A phenylalanine on a strand near the start of the chain is the landmark of this site, sitting among other aromatic and aliphatic side chains. It belongs to the target, the DOMON domain of ferric-chelate reductase 1 from Bos taurus.

Target sequence: ERACVLLSFTRDDQSVMVEMSGPSKGYLSVAFSHDRWMGDDDAYVCILEDQIVHIQPSHLTGRSHPIMDFGDPLEDMAWRLVDGVMQCSFRRNITLPGVKNRFDLNASYYIFVADG

Starting minibinder, 69 residues: MFRVLEVVADDDEVEQLDDGSFKIIFRDDGGLREIKVRIRPSKDRLIIKIESDDPDSDFFQIAIKVDFR

A model of the two together, with the target as the first chain:
């Protein structure tokens, strides 16, 4: 059996919609980083617990477990579980001035993707 | 417009294939893994598909540099 993760970004002038799908075995995550190394990263984690999906803004400080952030930068959150596949979507503004750990997406970044 | 600037893997081989996708061979606790990455950028949408022939794959060590402007 093959493992497959699909990630998409759709943007307009003001926001980016992010969609992730992959095996429904634990979590899916995406992170934006200034370099190729984990640390100081703007991250989002979709976590499966008891057939419920939580979409959690987080940050990475290294090659460790994401740290949950408490704030509400996301809009239009939705999720589905279908035939062993978890699908998550959310939208955030391209700029979030003054919001800790959230990067301005009018730039270049390294993207990390993980599932577990 | 989204643009893909670089695909890198930590300490692993990254090969770009004839169809524009990327093949990465890396080692983790389960042995050698082969991952294929397909990236489709356009004006306002970017699609990244990551596939492994091993259901226990971990994609964590792959970084894709993208210009989100």
């Amino acid at each position: 059996e093959r493992a497959c993760v699909l990630l998409s970004f759709t943007r307009d002038d003001q926001s980016v919609m992010v969609e992730m799908s992959g095996p429904s075995k634990g979590y899916l995550s995406v992170a934006f980083s200034h370099d190729r190394w984990m640390g100081d990263d703007d991250a989002y984690v979709c976590i499966l617990e008891d057939q419920i999906v939580h979409i959690q803004p987080s940050h990475l400080t290294g090659r460790s477990h994401p740290i949950m952030d408490f704030g509400d930068p996301l809009e239009d959150m939705a999720w589905r579980l279908v035939d062993g596949v978890m699908q998550c979507s959310f939208r955030r503004n391209i700029t979030l001035p003054g919001v800790k750990n959230r990067f301005d997406l009018n730039a270049s970044y390294y993207i990390f993707v993980a599932d577990g | 417009m989204f643009r893909v600037l670089e695909v890198v893997a930590d300490d692993d081989e990254v090969e770009q294939l004839d169809d524009g996708s990327f093949k990465i061979i890396f080692r983790d606790d389960g042995g050698l893994r082969e991952i294929k990455v397909r990236i489709r950028p356009s004006k306002d949408r970017l699609i990244i598909k990551i596939e492994s022939d091993d259901p226990d794959s971990d994609f964590f060590q792959i970084a894709i540099k993208v210009d989100f402007r």

Every structure and binding effect described here is computed, not measured. The binder's fifth strand pairs backbone to backbone with target Ala3 through Phe9, and its sixth with target Tyr109 through Ile111. Each mutant is made from, and compared with, the incumbent, meaning the best design so far. Residues are the binder's unless marked as the target's.

With glutamate in place of Asp58 and isoleucine in place of Val66, does the binder bind more or less avidly?

Apparently neither; predicted binding looks unchanged, and the starting design stays. Either loop acid only grazes target Asp115. Ile66, branched and nonpolar like valine, keeps the backbone bond to target Tyr109 and the contact with target Ile111.

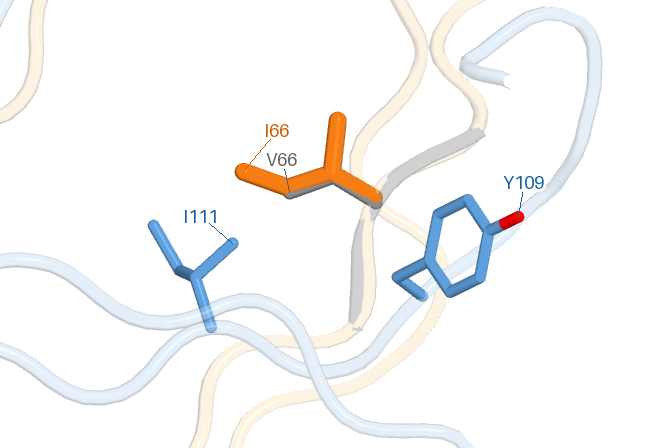
Isoleucine in place of Val66 by target Tyr109 and Ile111, with the old side chain gray, the new orange and the target's residues blue. Throughout, dashed lines are the polar contacts of just the one model drawn; only those that persist from model to model count as bonds in the text.

If leucine went in place of Phe59, asparagine in place of Gln61, and alanine in place of both Lys65 and Arg69, would the complex be more or less stable?

About equally stable, as modelled, so none is kept. Leu59 meets target Val5, and Ala65 still touches target Tyr110. Ala69 gives up a hydrogen bond to target Ser108, but Asp67 forms one, perhaps compensating.

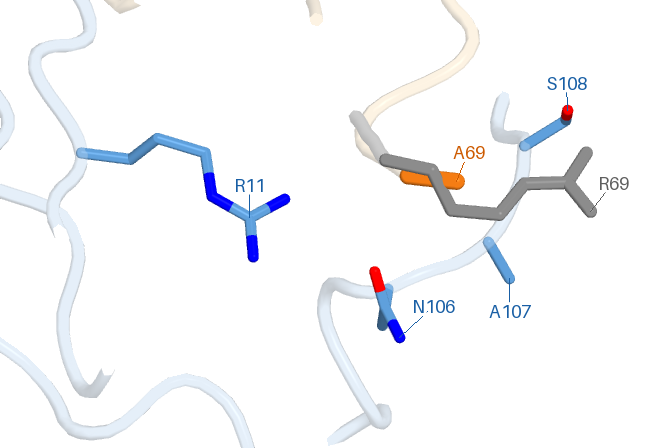
Alanine in place of Arg69, near target Asn106 and Ser108.

Is the mutant with glutamate in place of Asp10, leucine in place of Lys23, glutamate in place of Leu46 and aspartate in place of Ser57 a gain, a loss or neutral?

Neutral in prediction, and the incumbent stands. Glu10 retains the salt bridge to target Arg63 and reaches target Trp37. Glu46 leaves target Phe9 for a backbone hydrogen bond to target Ser8, so gains and losses may cancel. Positions 23 and 57 make little or no contact.

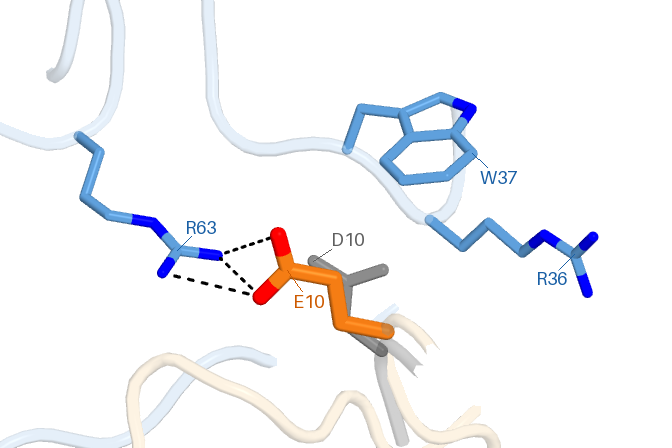
Glutamate in place of Asp10, near target Trp37 and Arg63.

Do glutamate in place of Asp53, methionine in place of Ile64, tyrosine in place of Asp67 and alanine in place of Phe68 reduce the binder's hold?

Yes, the predicted hold is reduced, and they are dropped. Phe68, near the binder's end, nestles among target Phe9, Phe32, Tyr109 and Ile111. Alanine cannot fill that hydrophobic pocket, which probably outweighs Tyr67's new contact with target Ser108.

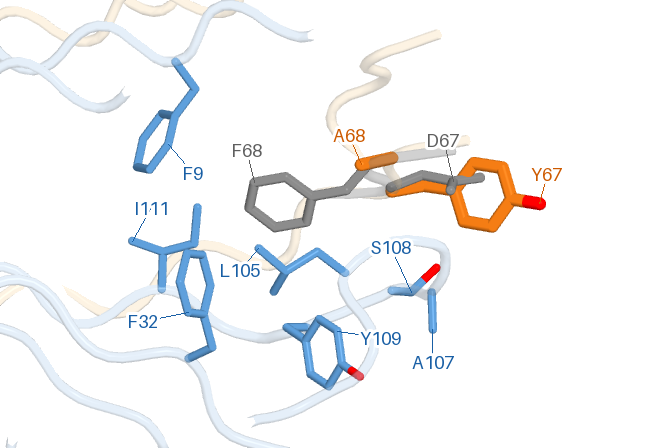
Alanine in place of Phe68 and tyrosine in place of Asp67, with target Phe9, Phe32, Ser108 and Tyr109.

Verdict on phenylalanine in place of Ile50 and leucine in place of Gln61?

Beneficial, by prediction, and this mutant becomes the incumbent. On the fifth strand, Phe50 keeps its backbone pairing and covers target Val5 as well as target Val113, a nonpolar patch that plausibly suits a broad ring. Phe60 gains a backbone bond to target Val113. Leu61, like the glutamine, only brushes target Arg63, though neither substitution is tested alone.

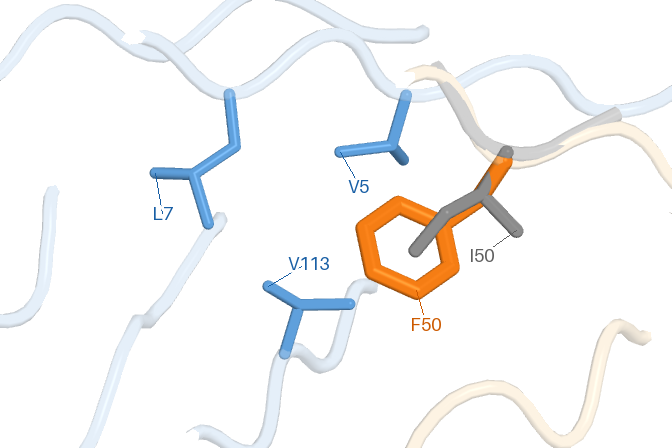
Phenylalanine in place of Ile50, with target Val5, Leu7 and Val113.

With leucine in place of Phe50, methionine in place of Leu61, leucine in place of Ile64 and lysine in place of Val66, is binding more or less avid?

Far less avid, the prediction says, so the incumbent stays. Leu50 loses touch with target Val113, and Lys66 brings a charge beside nonpolar target Ile111. Either could outweigh Met61's new contacts with target Met38, Arg63 and Phe112.

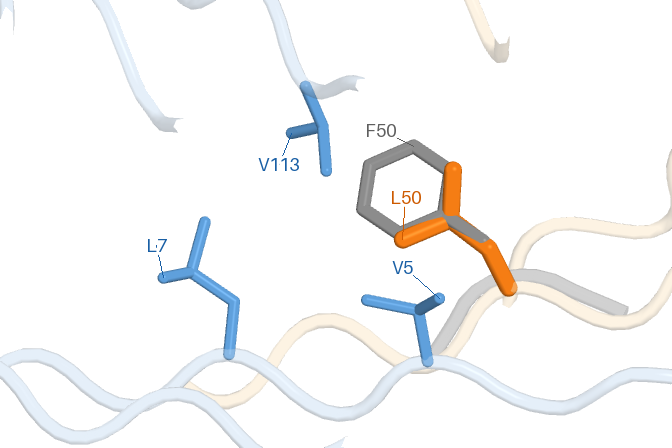
Leucine in place of Phe50, with target Val5, Leu7 and Val113.

Would tryptophan in place of Lys49 and lysine in place of Ile64 make the complex more or less stable?

Much less stable, as computed, and both are discarded. Trp49 lies against target Cys4 and Leu6 just as lysine does. Lys64, however, loses the backbone bond to target Ile111, suggesting that it unsettles the sixth strand's pairing.

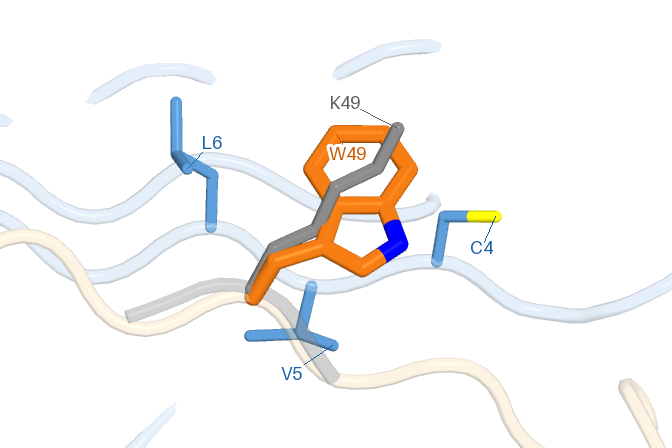
Tryptophan in place of Lys49, beside target Cys4 and Leu6.

Gain, loss or neutral for tryptophan in place of Phe2, glutamate in place of Asp44, glutamine in place of Pro55 and tyrosine in place of Ile64?

A large predicted loss; nothing carries forward. Trp2, Glu44 and Tyr64 preserve their positions' contacts. Gln55 loses proline's contact with target Glu1 and backbone bond to target Lys25, and Phe60 unpairs from target Val113. Tyr64 may fit poorly, but the contacts single out no cause.

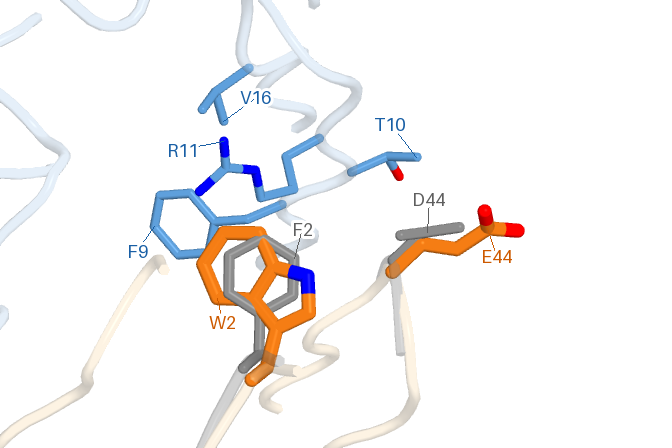
Tryptophan in place of Phe2 and glutamate in place of Asp44, near target Phe9 and Arg11.

May I ask whether arginine in place of Asp10 and histidine in place of Arg45 reduce the hold?

No, the modelled hold is about the same, and the incumbent remains. Arg10 touches target Trp37 but turns the salt bridge with target Arg63 into a meeting of like charges. His45 trades bonds to target Ser8 and Glu19 for a hydrogen bond to target Thr10. Neither original salt bridge seems essential.

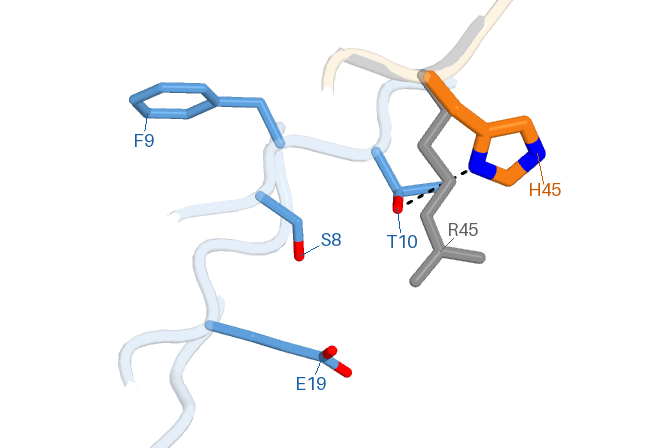
Histidine in place of Arg45, with target Ser8, Thr10 and Glu19.

Verdict on glutamine in place of Val8, methionine in place of Asp10, serine in place of Ile47 and tryptophan in place of Arg69?

Detrimental, as predicted, and not retained. Gln8 hydrogen-bonds to target Arg36 where valine rests against it, Met10 forfeits the salt bridge, and Ser47 loses target Leu6. Lost nonpolar contact may be the cost, despite Trp69 reaching target Ala107.

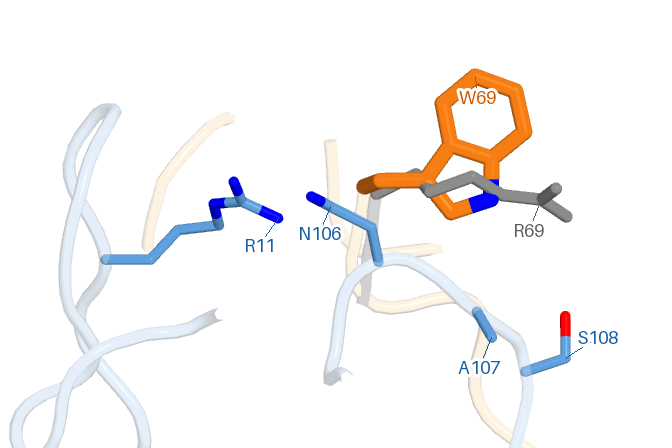
Tryptophan in place of Arg69, near target Asn106 and Ala107.

With aspartate in place of both Val8 and Arg69, does the binder bind more or less avidly?

Less avidly, it seems from the prediction, so neither is adopted. Asp8 gains a salt bridge with target Arg36, while the short terminal Asp69 slips off target Asn106. The added charge pair is apparently not enough, though either substitution could be responsible.

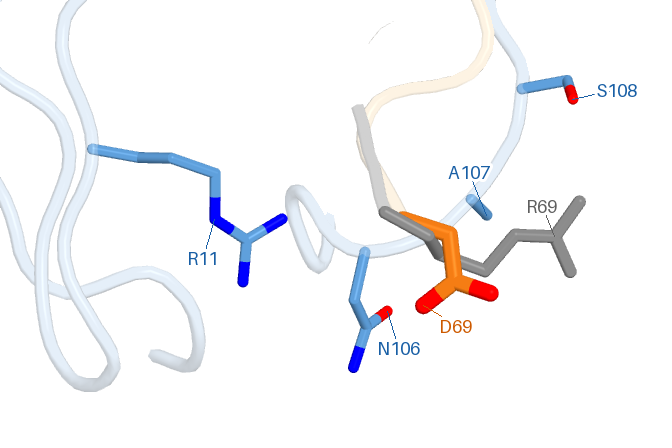
Aspartate in place of Arg69, near target Arg11 and Asn106.

If valine went in place of Glu6, isoleucine in place of Leu46, aspartate in place of Glu51 and tyrosine in place of Phe59, would the complex be more or less stable?

Far less stable in the model, leaving the incumbent in place. Val6 loses glutamate's hydrogen bond and contact with target Tyr110. Tyr59 withdraws from target Ala3, Val5 and Val113, perhaps because its hydroxyl suits that oily patch poorly. Contacts at positions 46 and 51 hardly change.

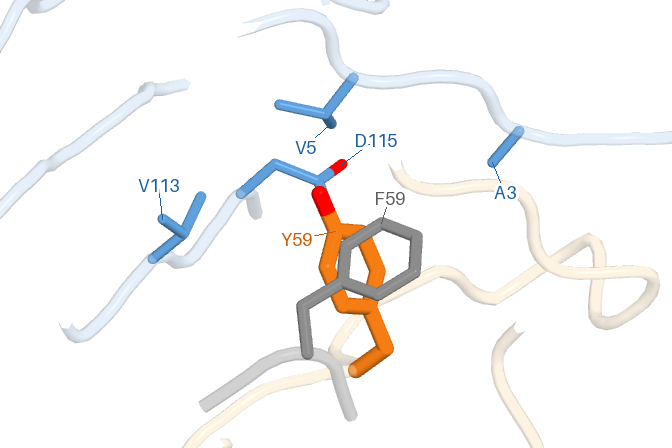
Tyrosine in place of Phe59, with target Ala3, Val5, Val113 and Asp115.

Is the mutant with arginine in place of Asp10, histidine in place of Arg45, alanine in place of Ser57 and methionine in place of Leu61 a gain, a loss or neutral?

A predicted gain, and it becomes the incumbent. His45 hydrogen-bonds to target Thr10 and the backbone of target Phe9, while Phe60 settles onto target Phe112 and Ala114. Arg10 and Met61 make no lasting contact, and Ala57 gives up a hydrogen bond to target Asp115. Since Arg10 and His45 are neutral as a pair, the loop substitutions at 57 and 61 probably contribute, perhaps by repositioning Phe60.

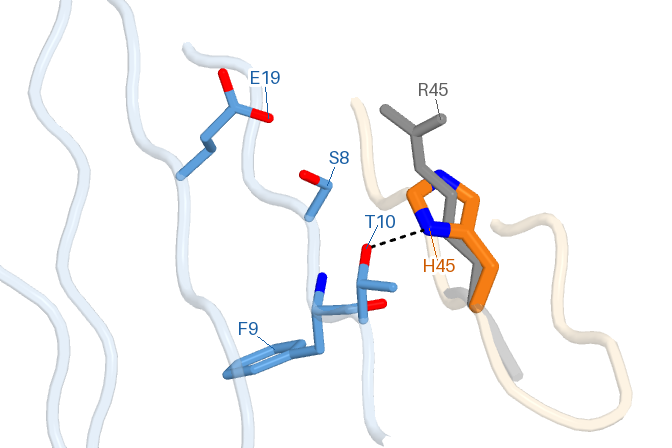
Histidine in place of Arg45, with target Phe9, Thr10 and Glu19.

Do alanine in place of Glu51, asparagine in place of Asp67, tyrosine in place of Phe68 and tryptophan in place of Arg69 reduce the hold?

Yes, the computed hold is greatly reduced, and all are dropped. Tyr68 leaves the hydrophobic pocket to lie against target Arg11, losing the backbone bond to target Ala107. Burying a hydroxyl may be too costly there. Asn67's new hydrogen bond to target Ser108 does not rescue the mutant.

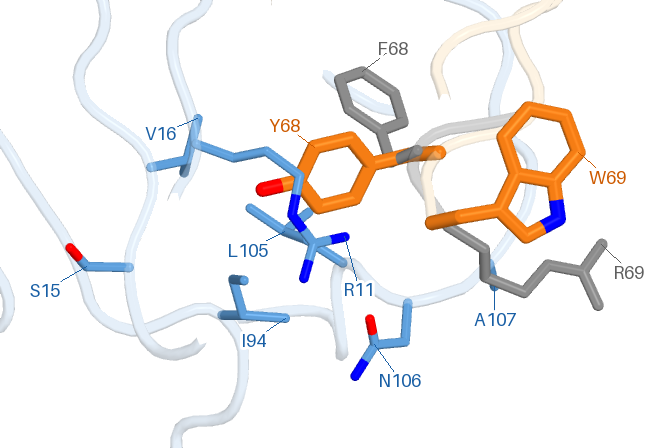
Tyrosine in place of Phe68 and tryptophan in place of Arg69, near target Arg11, Asn106 and Ala107.

Verdict on tyrosine in place of His45, threonine in place of Leu46, aspartate in place of Pro55 and arginine in place of Phe68?

Strongly detrimental in prediction, and the incumbent stands. The mutant cannot be placed reliably on the target, so its contacts are unknown. Leu46 and Phe68 both lean on target Phe9 in the incumbent, and polar replacements plausibly remove that support.

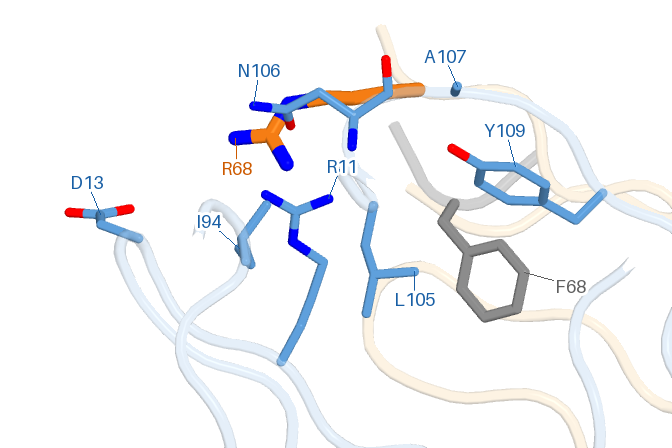
Arginine in place of Phe68, laid onto the incumbent's pose, near target Arg11, Ala107 and Tyr109.

With leucine in place of Phe50 and valine in place of Ser52, is binding more or less avid?

Much less avid, as modelled, so neither is kept. Both positions retain their contacts, which leaves the drop without a direct explanation. Phe59 loses target Ala3 and Val5, and Phe60 loses target Phe112, hinting that these strand residues support the neighboring loop.

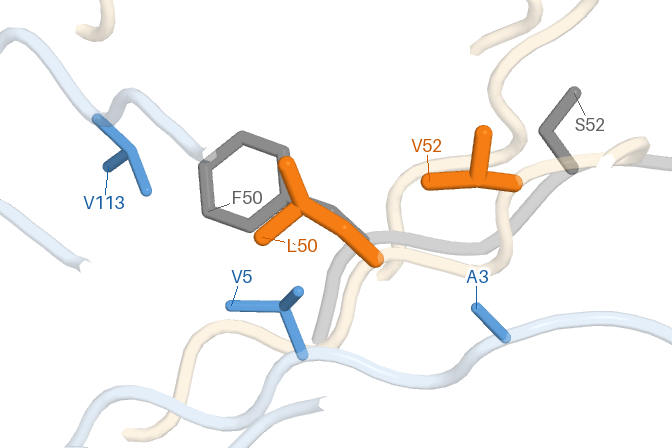
Leucine in place of Phe50 and valine in place of Ser52, with target Ala3, Val5 and Val113.

Would glutamine in place of Leu5, serine in place of Ile47, and tryptophan in place of both Asp44 and Ser52 make the complex more or less stable?

Far less stable, by computation, and the mutant is set aside. Gln5 adds a hydrogen bond to target Ser108, and Trp52 spreads over target Ala3, Cys4, Val5 and Pro23. Yet Phe59 again loses target Ala3 and Val5, so the bulky indole may be crowding it out.

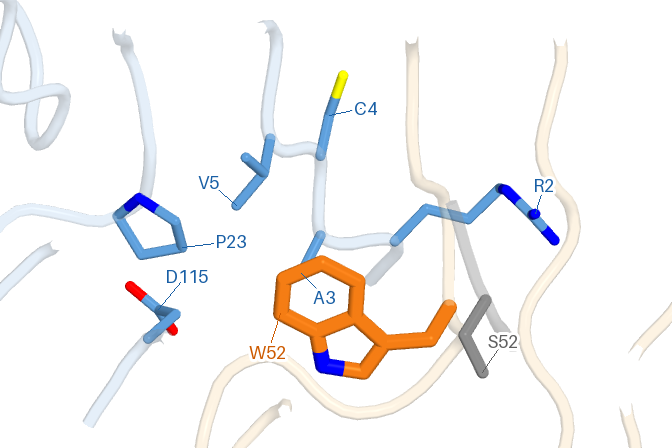
Tryptophan in place of Ser52, with target Ala3, Cys4, Val5 and Pro23.

Gain, loss or neutral for asparagine in place of Leu5, threonine in place of Val8, arginine in place of His45 and asparagine in place of Arg69?

A large computed loss, and the incumbent stays. Arg45 exchanges histidine's hydrogen bonds for its former links to target Ser8 and Glu19, while Asn69 only skims target Asn106 and Ala107. Contacts at positions 5 and 8 are unchanged, though more polar residues might weaken the binder's first strand.

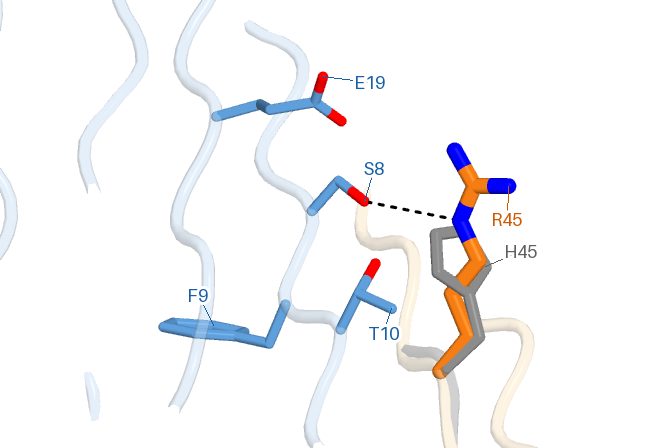
Arginine in place of His45, with target Ser8, Thr10 and Glu19.

Which design comes out best overall?

It is the incumbent carrying Arg10, His45, Phe50, Ala57 and Met61, which is predicted to bind far better than the start, with a confidently modelled interface.

Final sequence: MFRVLEVVARDDEVEQLDDGSFKIIFRDDGGLREIKVRIRPSKDHLIIKFESDDPDADFFMIAIKVDFR

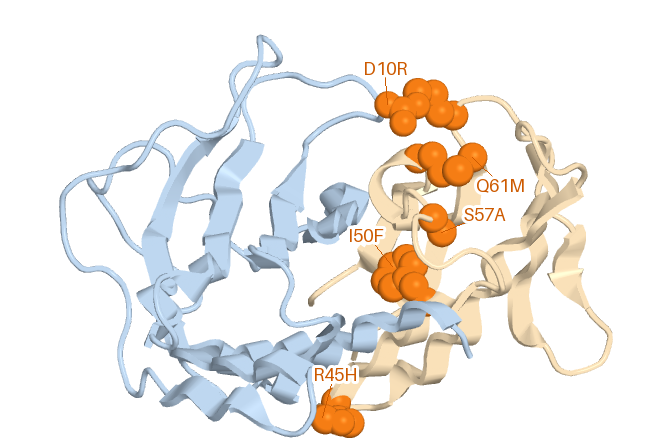
The whole final complex, with the target pale blue, the binder pale orange and the side chains that differ from the start as orange spheres.

What does this target want from a binder?

The predictions favor backbone pairing along both target strands, through binder positions 44, 46, 48, 50 and 52 on one side and 60, 64, 66 and 68 on the other. On that frame they favor phenylalanines: Phe68 in the pocket of target Phe9, Phe32, Tyr109 and Ile111, Phe50 over target Val5 and Val113, Phe59 against target Ala3 and Val5, and Phe60 on target Phe112 and Ala114. The favored designs also keep a small residue at 52, isoleucine at 64, a branched nonpolar residue at 66 and Glu6 against target Tyr110. Salt bridges from positions 10 and 45 appear dispensable.

The predictions disfavor mutants that shrink Phe50 or Phe68, add a hydroxyl to Phe59 or Phe68, put charge at 64, 66 or 68, enlarge Ser52 or make Val8 polar. Because substitutions always arrive in groups, each preference is an inference. Together they suggest that a new contact is worth little if it disturbs the strand pairing or displaces a well-seated ring.